# Designing a minibinder against archaeal ribosomal protein uL13

The target was the archaeal large ribosomal subunit protein uL13.

Target sequence: MVEYAHSKPVDPEEWTVIDAENAVLGRLASVVAKRILKGERIAVINTEKAIITGKKNTIKEEWLQKIQRGDPKKGPFYPRRPDLIFRRVVRGMLPWKTKRGREAFKRLRAYIGTPRWVEEANIEPERVAEADMSRLGHLWYVTLGELSEELGYQMPGGQ

Starting binder sequence: DVSSDFALFLLALYAATGRNPFKFKDKETEKKFKSLMKKFKEEDDEKAFEEAIEILKEFLKENQ

Predicted complex (target, then binder):
Amino acid sequence: MVEYAHSKPVDPEEWTVIDAENAVLGRLASVVAKRILKGERIAVINTEKAIITGKKNTIKEEWLQKIQRGDPKKGPFYPRRPDLIFRRVVRGMLPWKTKRGREAFKRLRAYIGTPRWVEEANIEPERVAEADMSRLGHLWYVTLGELSEELGYQMPGGQ
Amino acid sequence: DVSSDFALFLLALYAATGRNPFKFKDKETEKKFKSLMKKFKEEDDEKAFEEAIEILKEFLKENQ
């Protein structure tokens, strides 16, 4: 399990676990943002398996070209890890300059794969139906993991 | 809607990083977009956020 180095235990009963696999990133993030604004504590797992809709070259060009332009000192601040990218996307959908937005963000945790505390608690993760890619017809997409690799991140060795 | 999903992703990236990933065709549209995002981030103005998304969706349709 690879995650933000947050050492405090999670009380499984206080957290909703959402599976990001095959979920459209922007749609899922908007749902998560609204729910954490209402006070819900959410752990999003399998963030590397979330998808971004669109053709691979289009996504690559729009993302990499735009984020690599400008001040080099600001460029290295873009997250490359899938879980951190997911958190940043959700943050972008919060009223970040307000106390409400800042407090909501503390109620979000994101993970690459499934963290041990979820497995040990035998939690059945929720799937967000309105974000599931199966609701869409034929579509082009990349996973967040694939995008992360394009940004230079190497996924940890298998454990 | 695929365009809406990608627009939300790019908008979120813009809001989180402060770097505009969009090349709007005119400066008035860009000014309006930035103003709406500022209202959302600073005043918790959900209507401003929704309007900003609509502007971005139109931009993406024009640049297909």
């Amino acid at each position: 399990m690879v995650e933000y180095a947050h050492s405090k235990p999670v009380d499984p009963e206080e957290w909703t676990v959402i599976d990001a696999e095959n979920a459209v990133l922007g749609r899922l993030a908007s749902v998560v943002a609204k729910r954490i604004l209402k006070g819900e504590r959410i752990a999003v797992i399998n963030t590397e398996k979330a998808i971004i809709t669109g053709k691979k070259n289009t996504i690559k060009e729009e993302w990499l070209q735009k984020i690599q332009r400008g001040d080099p000192k600001k460029g290295p601040f873009y997250p490359r890890r899938p879980d951190l990218i997911f958190r940043r996307v959700v943050r972008g959908m919060l009223p970040w300059k307000t106390k409400r937005g800042r407090e909501a963000f503390k109620r979000l945790r994101a993970y690459i794969g499934t963290p041990r505390w979820v497995e040990e608690a035998n939690i059945e993760p929720e799937r967000v139906a309105e974000a599931d890619m199966s609701r869409l017809g034929h579509l082009w997409y990349v996973t967040l993991g694939e995008l992360s690799e394009e940004l230079g991140y190497q996924m940890p060795g298998g454990q | 809607d695929v365009s809406s999903d990608f627009a939300l992703f790019l908008l979120a990236l813009y809001a989180a990083t402060g770097r505009n990933p969009f090349k709007f065709k005119d400066k008035e549209t860009e000014k309006k977009f930035k103003s709406l995002m500022k209202k959302f981030k600073e005043e918790d103005d959900e209507k401003a956020f929704e309007e900003a998304i609509e502007i971005l969706k139109e931009f993406l349709k024009e640049n297909q």

Nothing was tested at the bench: all structures and effects on binding are computed predictions.

## The first two helices

The first mutant, F6Q+K41Q, was superior to the starting design by the score. In the binder's first helix, F6 had rested on target I52 and I59, whereas Q6 only grazed target T53, G54 and W63. In the second helix, Q41 kept the backbone hydrogen bond that K41 had made with target K97. These contacts did not explain the gain or show which substitution supplied it. The mutant became the current lead, the design from which the next was built and against which it was judged.

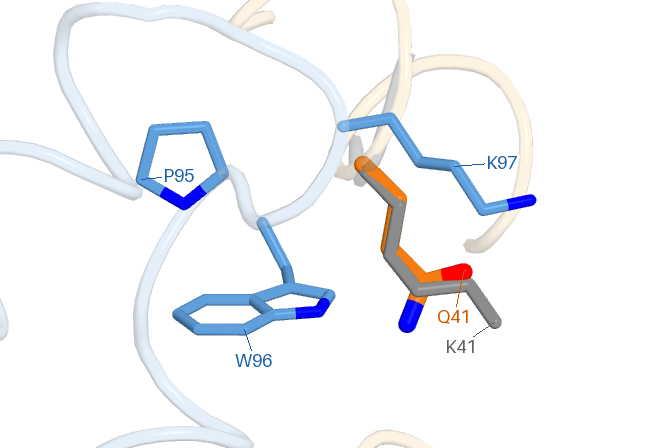
K41Q is shown beside target P95, W96 and K97, with the old side chain gray, the new one orange and target residues blue. Each close-up shows one of several predicted models, with close polar atoms joined by dashes; the text follows the consensus of the predictions, so the two can differ.

A15G ranked far higher and took over as the current lead. Binder A15, in the first helix, had pressed against target G92, which the glycine scarcely reached. Because G92 has no side chain, a helix can approach its backbone closely, and even a methyl group may have been in the way.

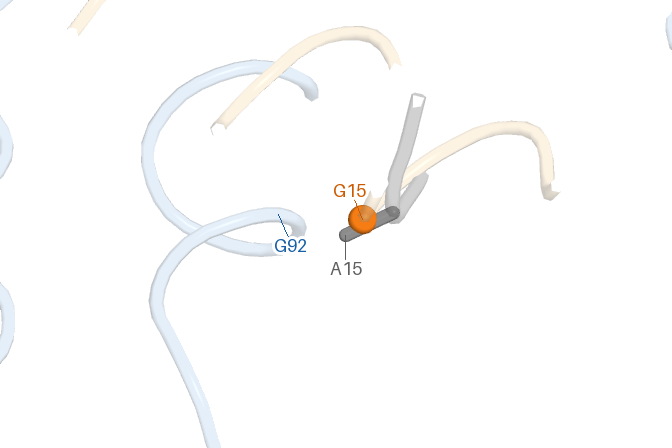
A15G is shown beside target G92.

With Q41W, the design was far inferior by the score and was discarded. The backbone hydrogen bond to target K97 disappeared as the tryptophan settled against target L37, M93, L94 and P95 and formed hydrogen bonds with M93 and R100. The binder shifted, losing the salt bridge from its D5 to target R27 and the packing of its F9 on target L25. Accommodating the large ring probably came at the expense of the fit elsewhere.

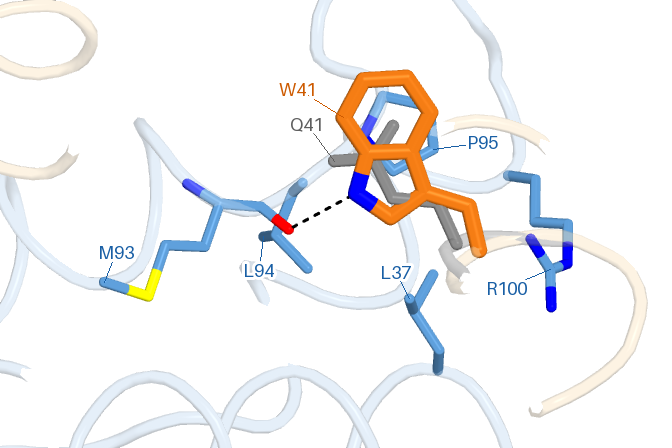
Q41W is shown with target L37, M93, L94, P95 and R100, with the old binder laid onto the new pose.

## Contacts along target residues 88 to 100

G15T+A16M ranked lower than the current lead and was not kept. Binder T15 restored packing on target G92. Next to it, M16 added contact with target Y78, and its backbone hydrogen bond moved from target R91 to R88. Binder F9 also left target L25. Crowding by the larger side chains was a plausible cause, although neither could be blamed individually.

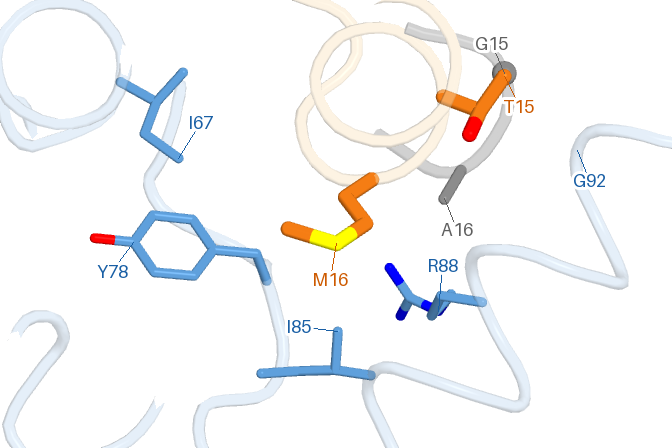
G15T+A16M is shown with target I67, Y78, I85, R88 and G92, with the old binder laid onto the new pose.

D44L proved far inferior by the score and was dropped. From the loop after the binder's second helix, D44 had lain against target P95 and formed a salt bridge with target R100. Leucine did neither, merely brushing target L37 and R100, and binder Q6 and A16 lost hydrogen bonds to the target. A hydrophobic side chain seemed poorly suited to this loop position beside an arginine.

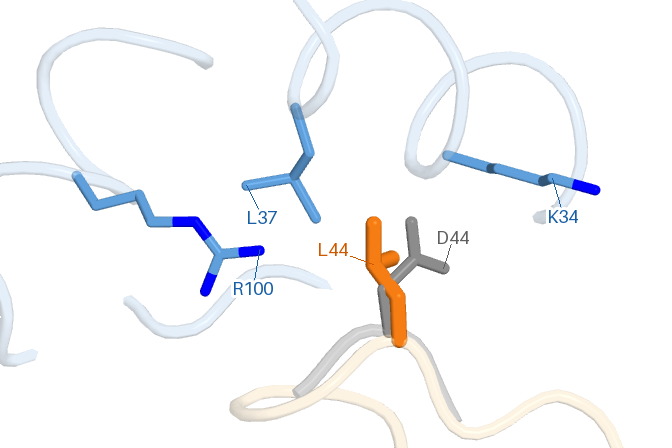
D44L is shown with target K34, L37 and R100, with the old binder laid onto the new pose.

The single substitution A16Q ranked far lower, leaving the current lead in place. Glutamine still lay against target R88, but the backbone hydrogen bond from binder position 16 to target R91 was gone. Together with the methionine mutant, this suggested that the end of the first helix had little room for a long side chain.

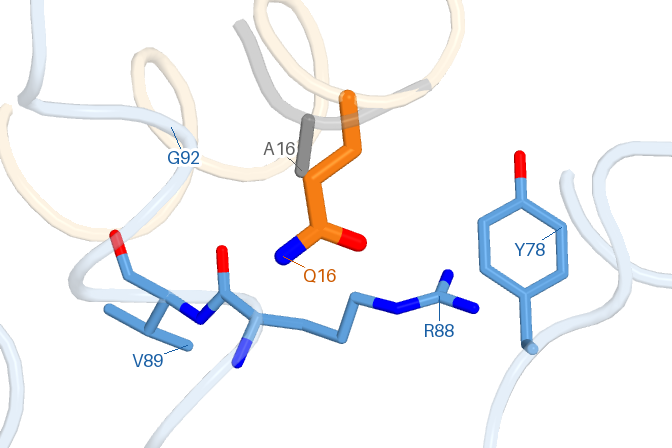
A16Q is shown with target Y78, R88, V89 and G92.

A12G+N20L was superior by the score and became the current lead. Binder A12 had packed against target V89 and M93, while G12 only skimmed these residues, R88 and G92. In the loop after the first helix, N20 had made no lasting target contact, and L20 just reached target I67. Binder D5 gained a salt bridge to target R135. Removing another methyl group may have let the helix seat better, but the leucine could also have contributed.

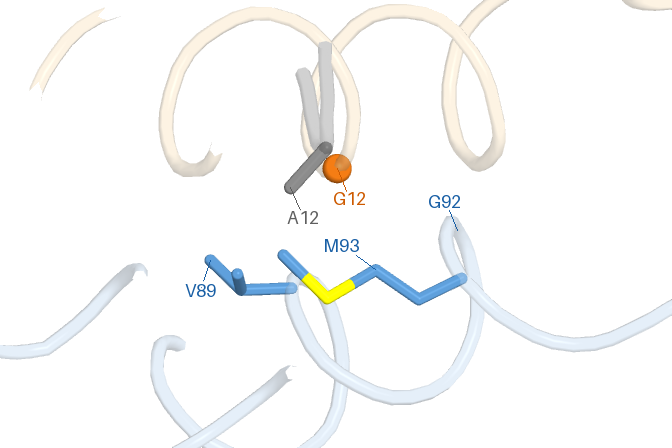
A12G is shown with target V89, G92 and M93.

For D44N+E46K, the ranking was essentially unchanged, and the current lead stayed. Binder N44 kept the packing on target P95 but gave up the salt bridge to R100. In the third helix, K46 lost the faint contact of E46 with target K34. Set beside D44L, this suggested that a compact polar residue mattered more at position 44 than its charge. The hydrogen bond from binder A16 to target R91 also vanished, so that bond alone seemed unlikely to explain the earlier declines.

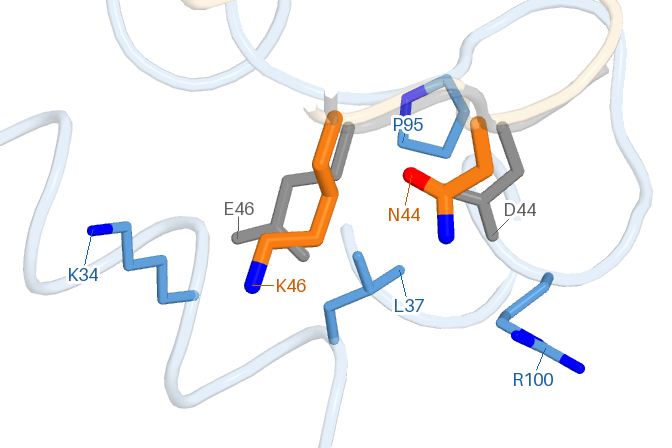
D44N+E46K is shown with target K34, L37, P95 and R100.

## The flanks of the central contact

L8K ranked about level with the current lead and was not adopted. In the first helix, binder L8 had touched target G26, R27 and M93, and lysine retained only G26. Binder D5 also lost its salt bridge to target R135. Neither the leucine's wider packing nor that salt bridge appeared essential.

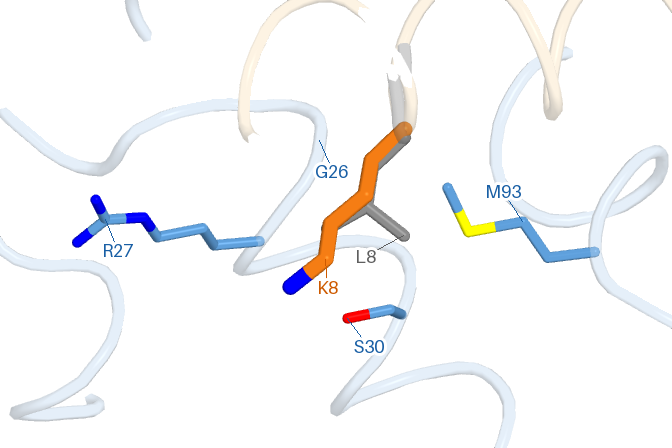
L8K is shown with target G26, R27, S30 and M93.

L8T+T17Y was inferior by the score and was set aside. Like lysine, binder T8 retained only target G26. At the end of the first helix, T17 had rested on target I67 and F77. Y17 kept I67, exchanged F77 for Y78 and R88, and formed a hydrogen bond with R88, while binder R19 also lost target F77. The tolerance of L8K made the bulky tyrosine the likelier cause, though it was never tested alone.

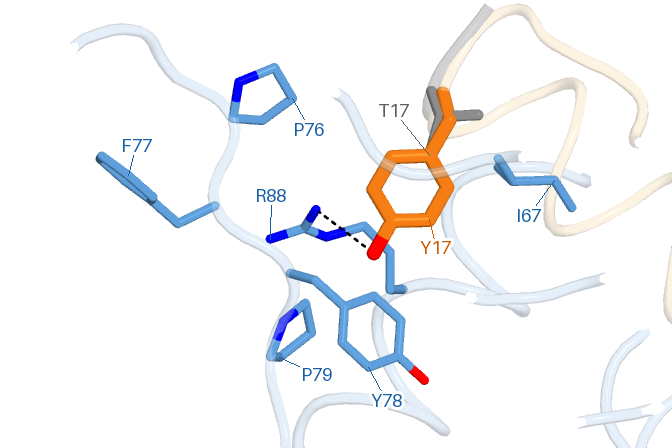
T17Y is shown with target I67, P76, F77, Y78, P79 and R88.

E42R made no appreciable difference to the ranking and was not retained. Binder E42, in the second helix, had both packed on target K97 and formed a salt bridge with it. Arginine preserved only the packing. The ion pair apparently added little, as is common when charges remain exposed to water.

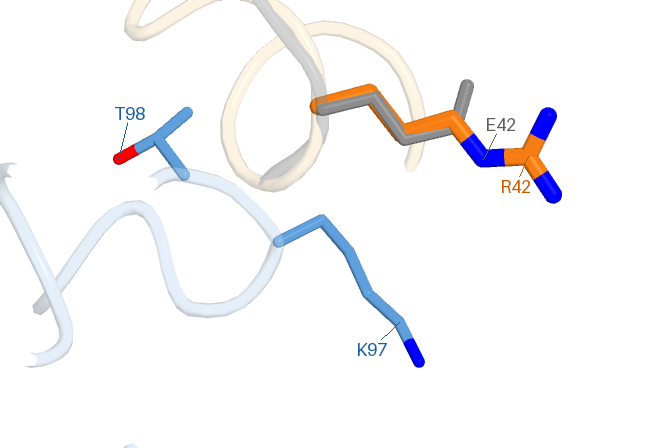
E42R is shown with target K97 and T98.

S4G was likewise comparable by the score, so the current lead stood. Near the start of the binder's first helix, serine and glycine each made only glancing contact with target R27. The hydroxyl group seemed to do little at this edge of the interface.

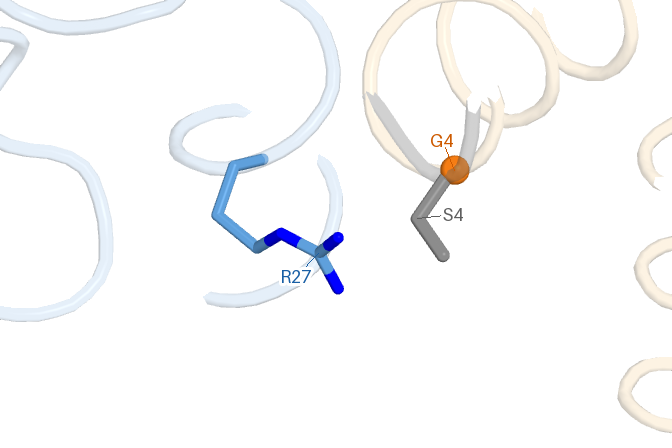
S4G is shown beside target R27.

## The first helix, its following loop and the periphery

G15A+P21R ranked far lower and was rejected. Binder A15 again pressed on target G92. In the loop, P21 had lain against target W63 and I67, but arginine found no stable partner, and binder T17 and R19 lost packing on target I67 and F77, respectively. Reversing the favorable A15G substitution probably contributed, although the loop change may have added to the cost.

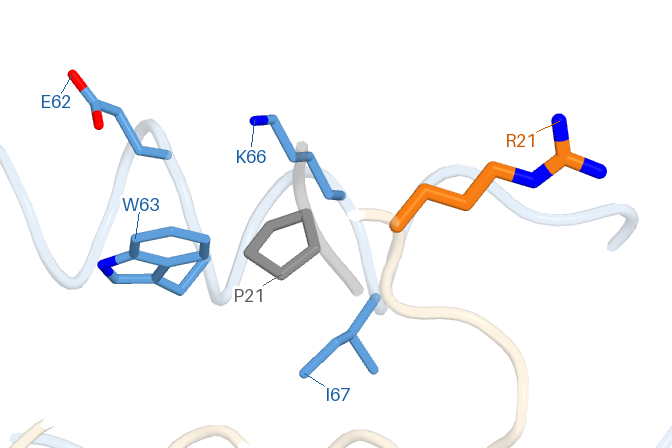
P21R is shown with target E62, W63, K66 and I67.

E51Q left the ranking much as it was and was not carried forward. Neither side chain at this position in the binder's third helix made sustained contact with the target, which probably explained why the charge was dispensable.

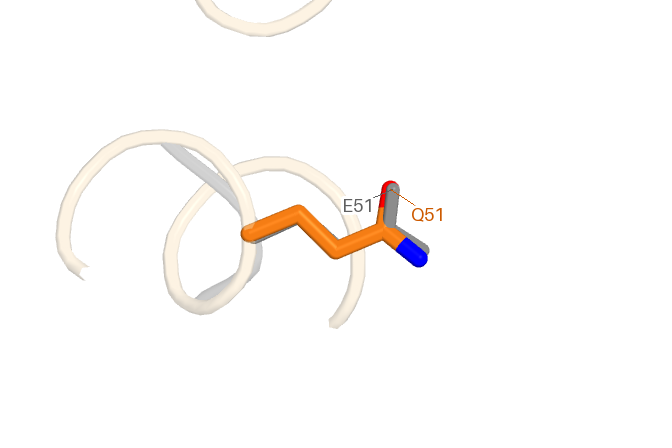
E51Q is shown with no target residue close enough to be drawn.

By the score, V2P+E50N was on a par with the current lead, which was kept. At the binder's amino terminus, P2 packed on target L139, whereas V2 had packed on H138. In the third helix, N50 lost the slight contact of E50 with target K34. Both positions appeared peripheral, and proline is often tolerated in the first turn of a helix.

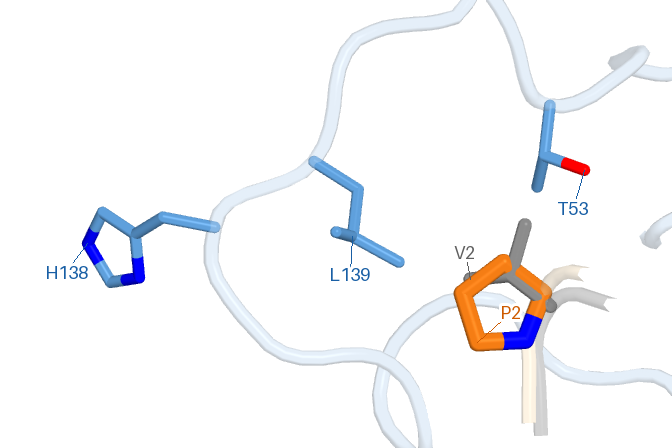
V2P is shown with target T53, H138 and L139.

Q6N+P21E ranked neither clearly higher nor lower, and did not replace the current lead. In that lead, binder Q6 formed a hydrogen bond with the backbone of target T53 and packed on W63. The shorter N6 still bonded to T53 but lost W63. Binder E21 gave up the proline's contacts with target W63 and I67, and R19 lost packing as well. That these loop contacts could be spared pointed further toward position 15 as the main liability in G15A+P21R.

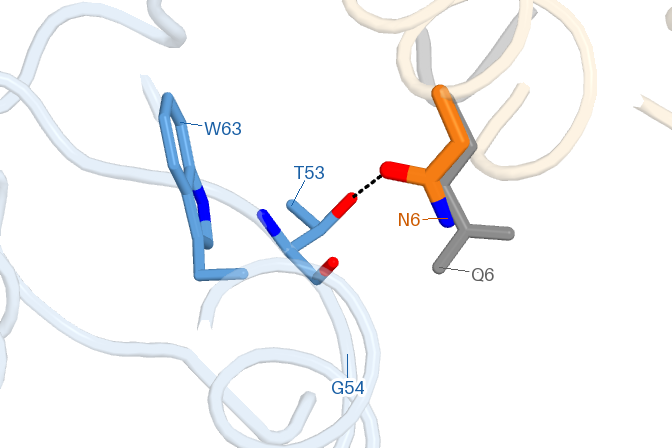
Q6N is shown with target T53, G54 and W63.

L10Y+L20K was far inferior by the score and was not kept. In the first helix, binder L10 had packed on target W63, but tyrosine lay against E62 and I67 instead. K20 lost the leucine's light touch on target I67. The binder shifted, pulling its Q6 off target W63, T17 off I67 and R19 off F77. The larger ring may have displaced the helix, although its effect could not be separated from that of the lysine.

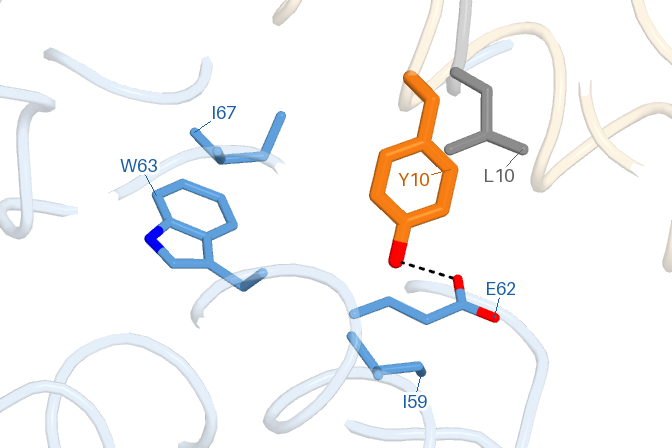
L10Y is shown with target I59, E62, W63 and I67.

## The whole interface

The best design carried F6Q, A12G, A15G, N20L and K41Q. It ranked far higher than the starting design, and its interface was predicted with confidence.

Final binder sequence: DVSSDQALFLLGLYGATGRLPFKFKDKETEKKFKSLMKKFQEEDDEKAFEEAIEILKEFLKENQ

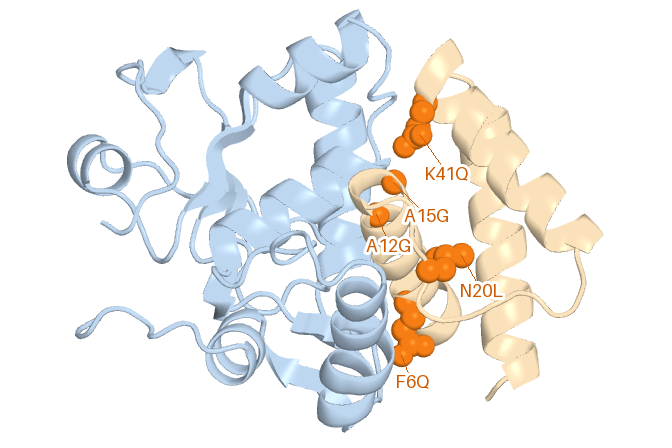
The final complex is shown with the target pale blue, the binder pale orange and the side chains that differ from the start as orange spheres.

The predictions favored a binder whose first helix presented very small residues to target R88, V89, G92 and M93. Glycine at binder position 15 had the clearest support, alanine was preferred to glutamine at 16, and glycine at 12 was favored together with leucine at 20.

Hydrophobic side chains surrounded this close approach. Binder F9 packed on target L25, I52, W63 and V89, L10 on W63, and L13 on I67, while binder F40 and F49 met target M93. Of these, only L10 was varied, so their importance was inferred mainly from the modelled structure.

Polar residues suited the margins: an amide at binder position 6 to bond with target T53, aspartate or asparagine at 44 against target P95, and glutamine at 41 with its backbone bonded to target K97. Binder D5 paired with target R27 and R135, but the salt bridges to target R135, K97 and R100 each appeared dispensable.

The predictions argued against enlarging binder positions 15 and 16, against tryptophan at 41 and leucine at 44, and, less certainly, against tyrosine at 10 or 17. Overall, they favored a close, uncrowded fit over added bulk.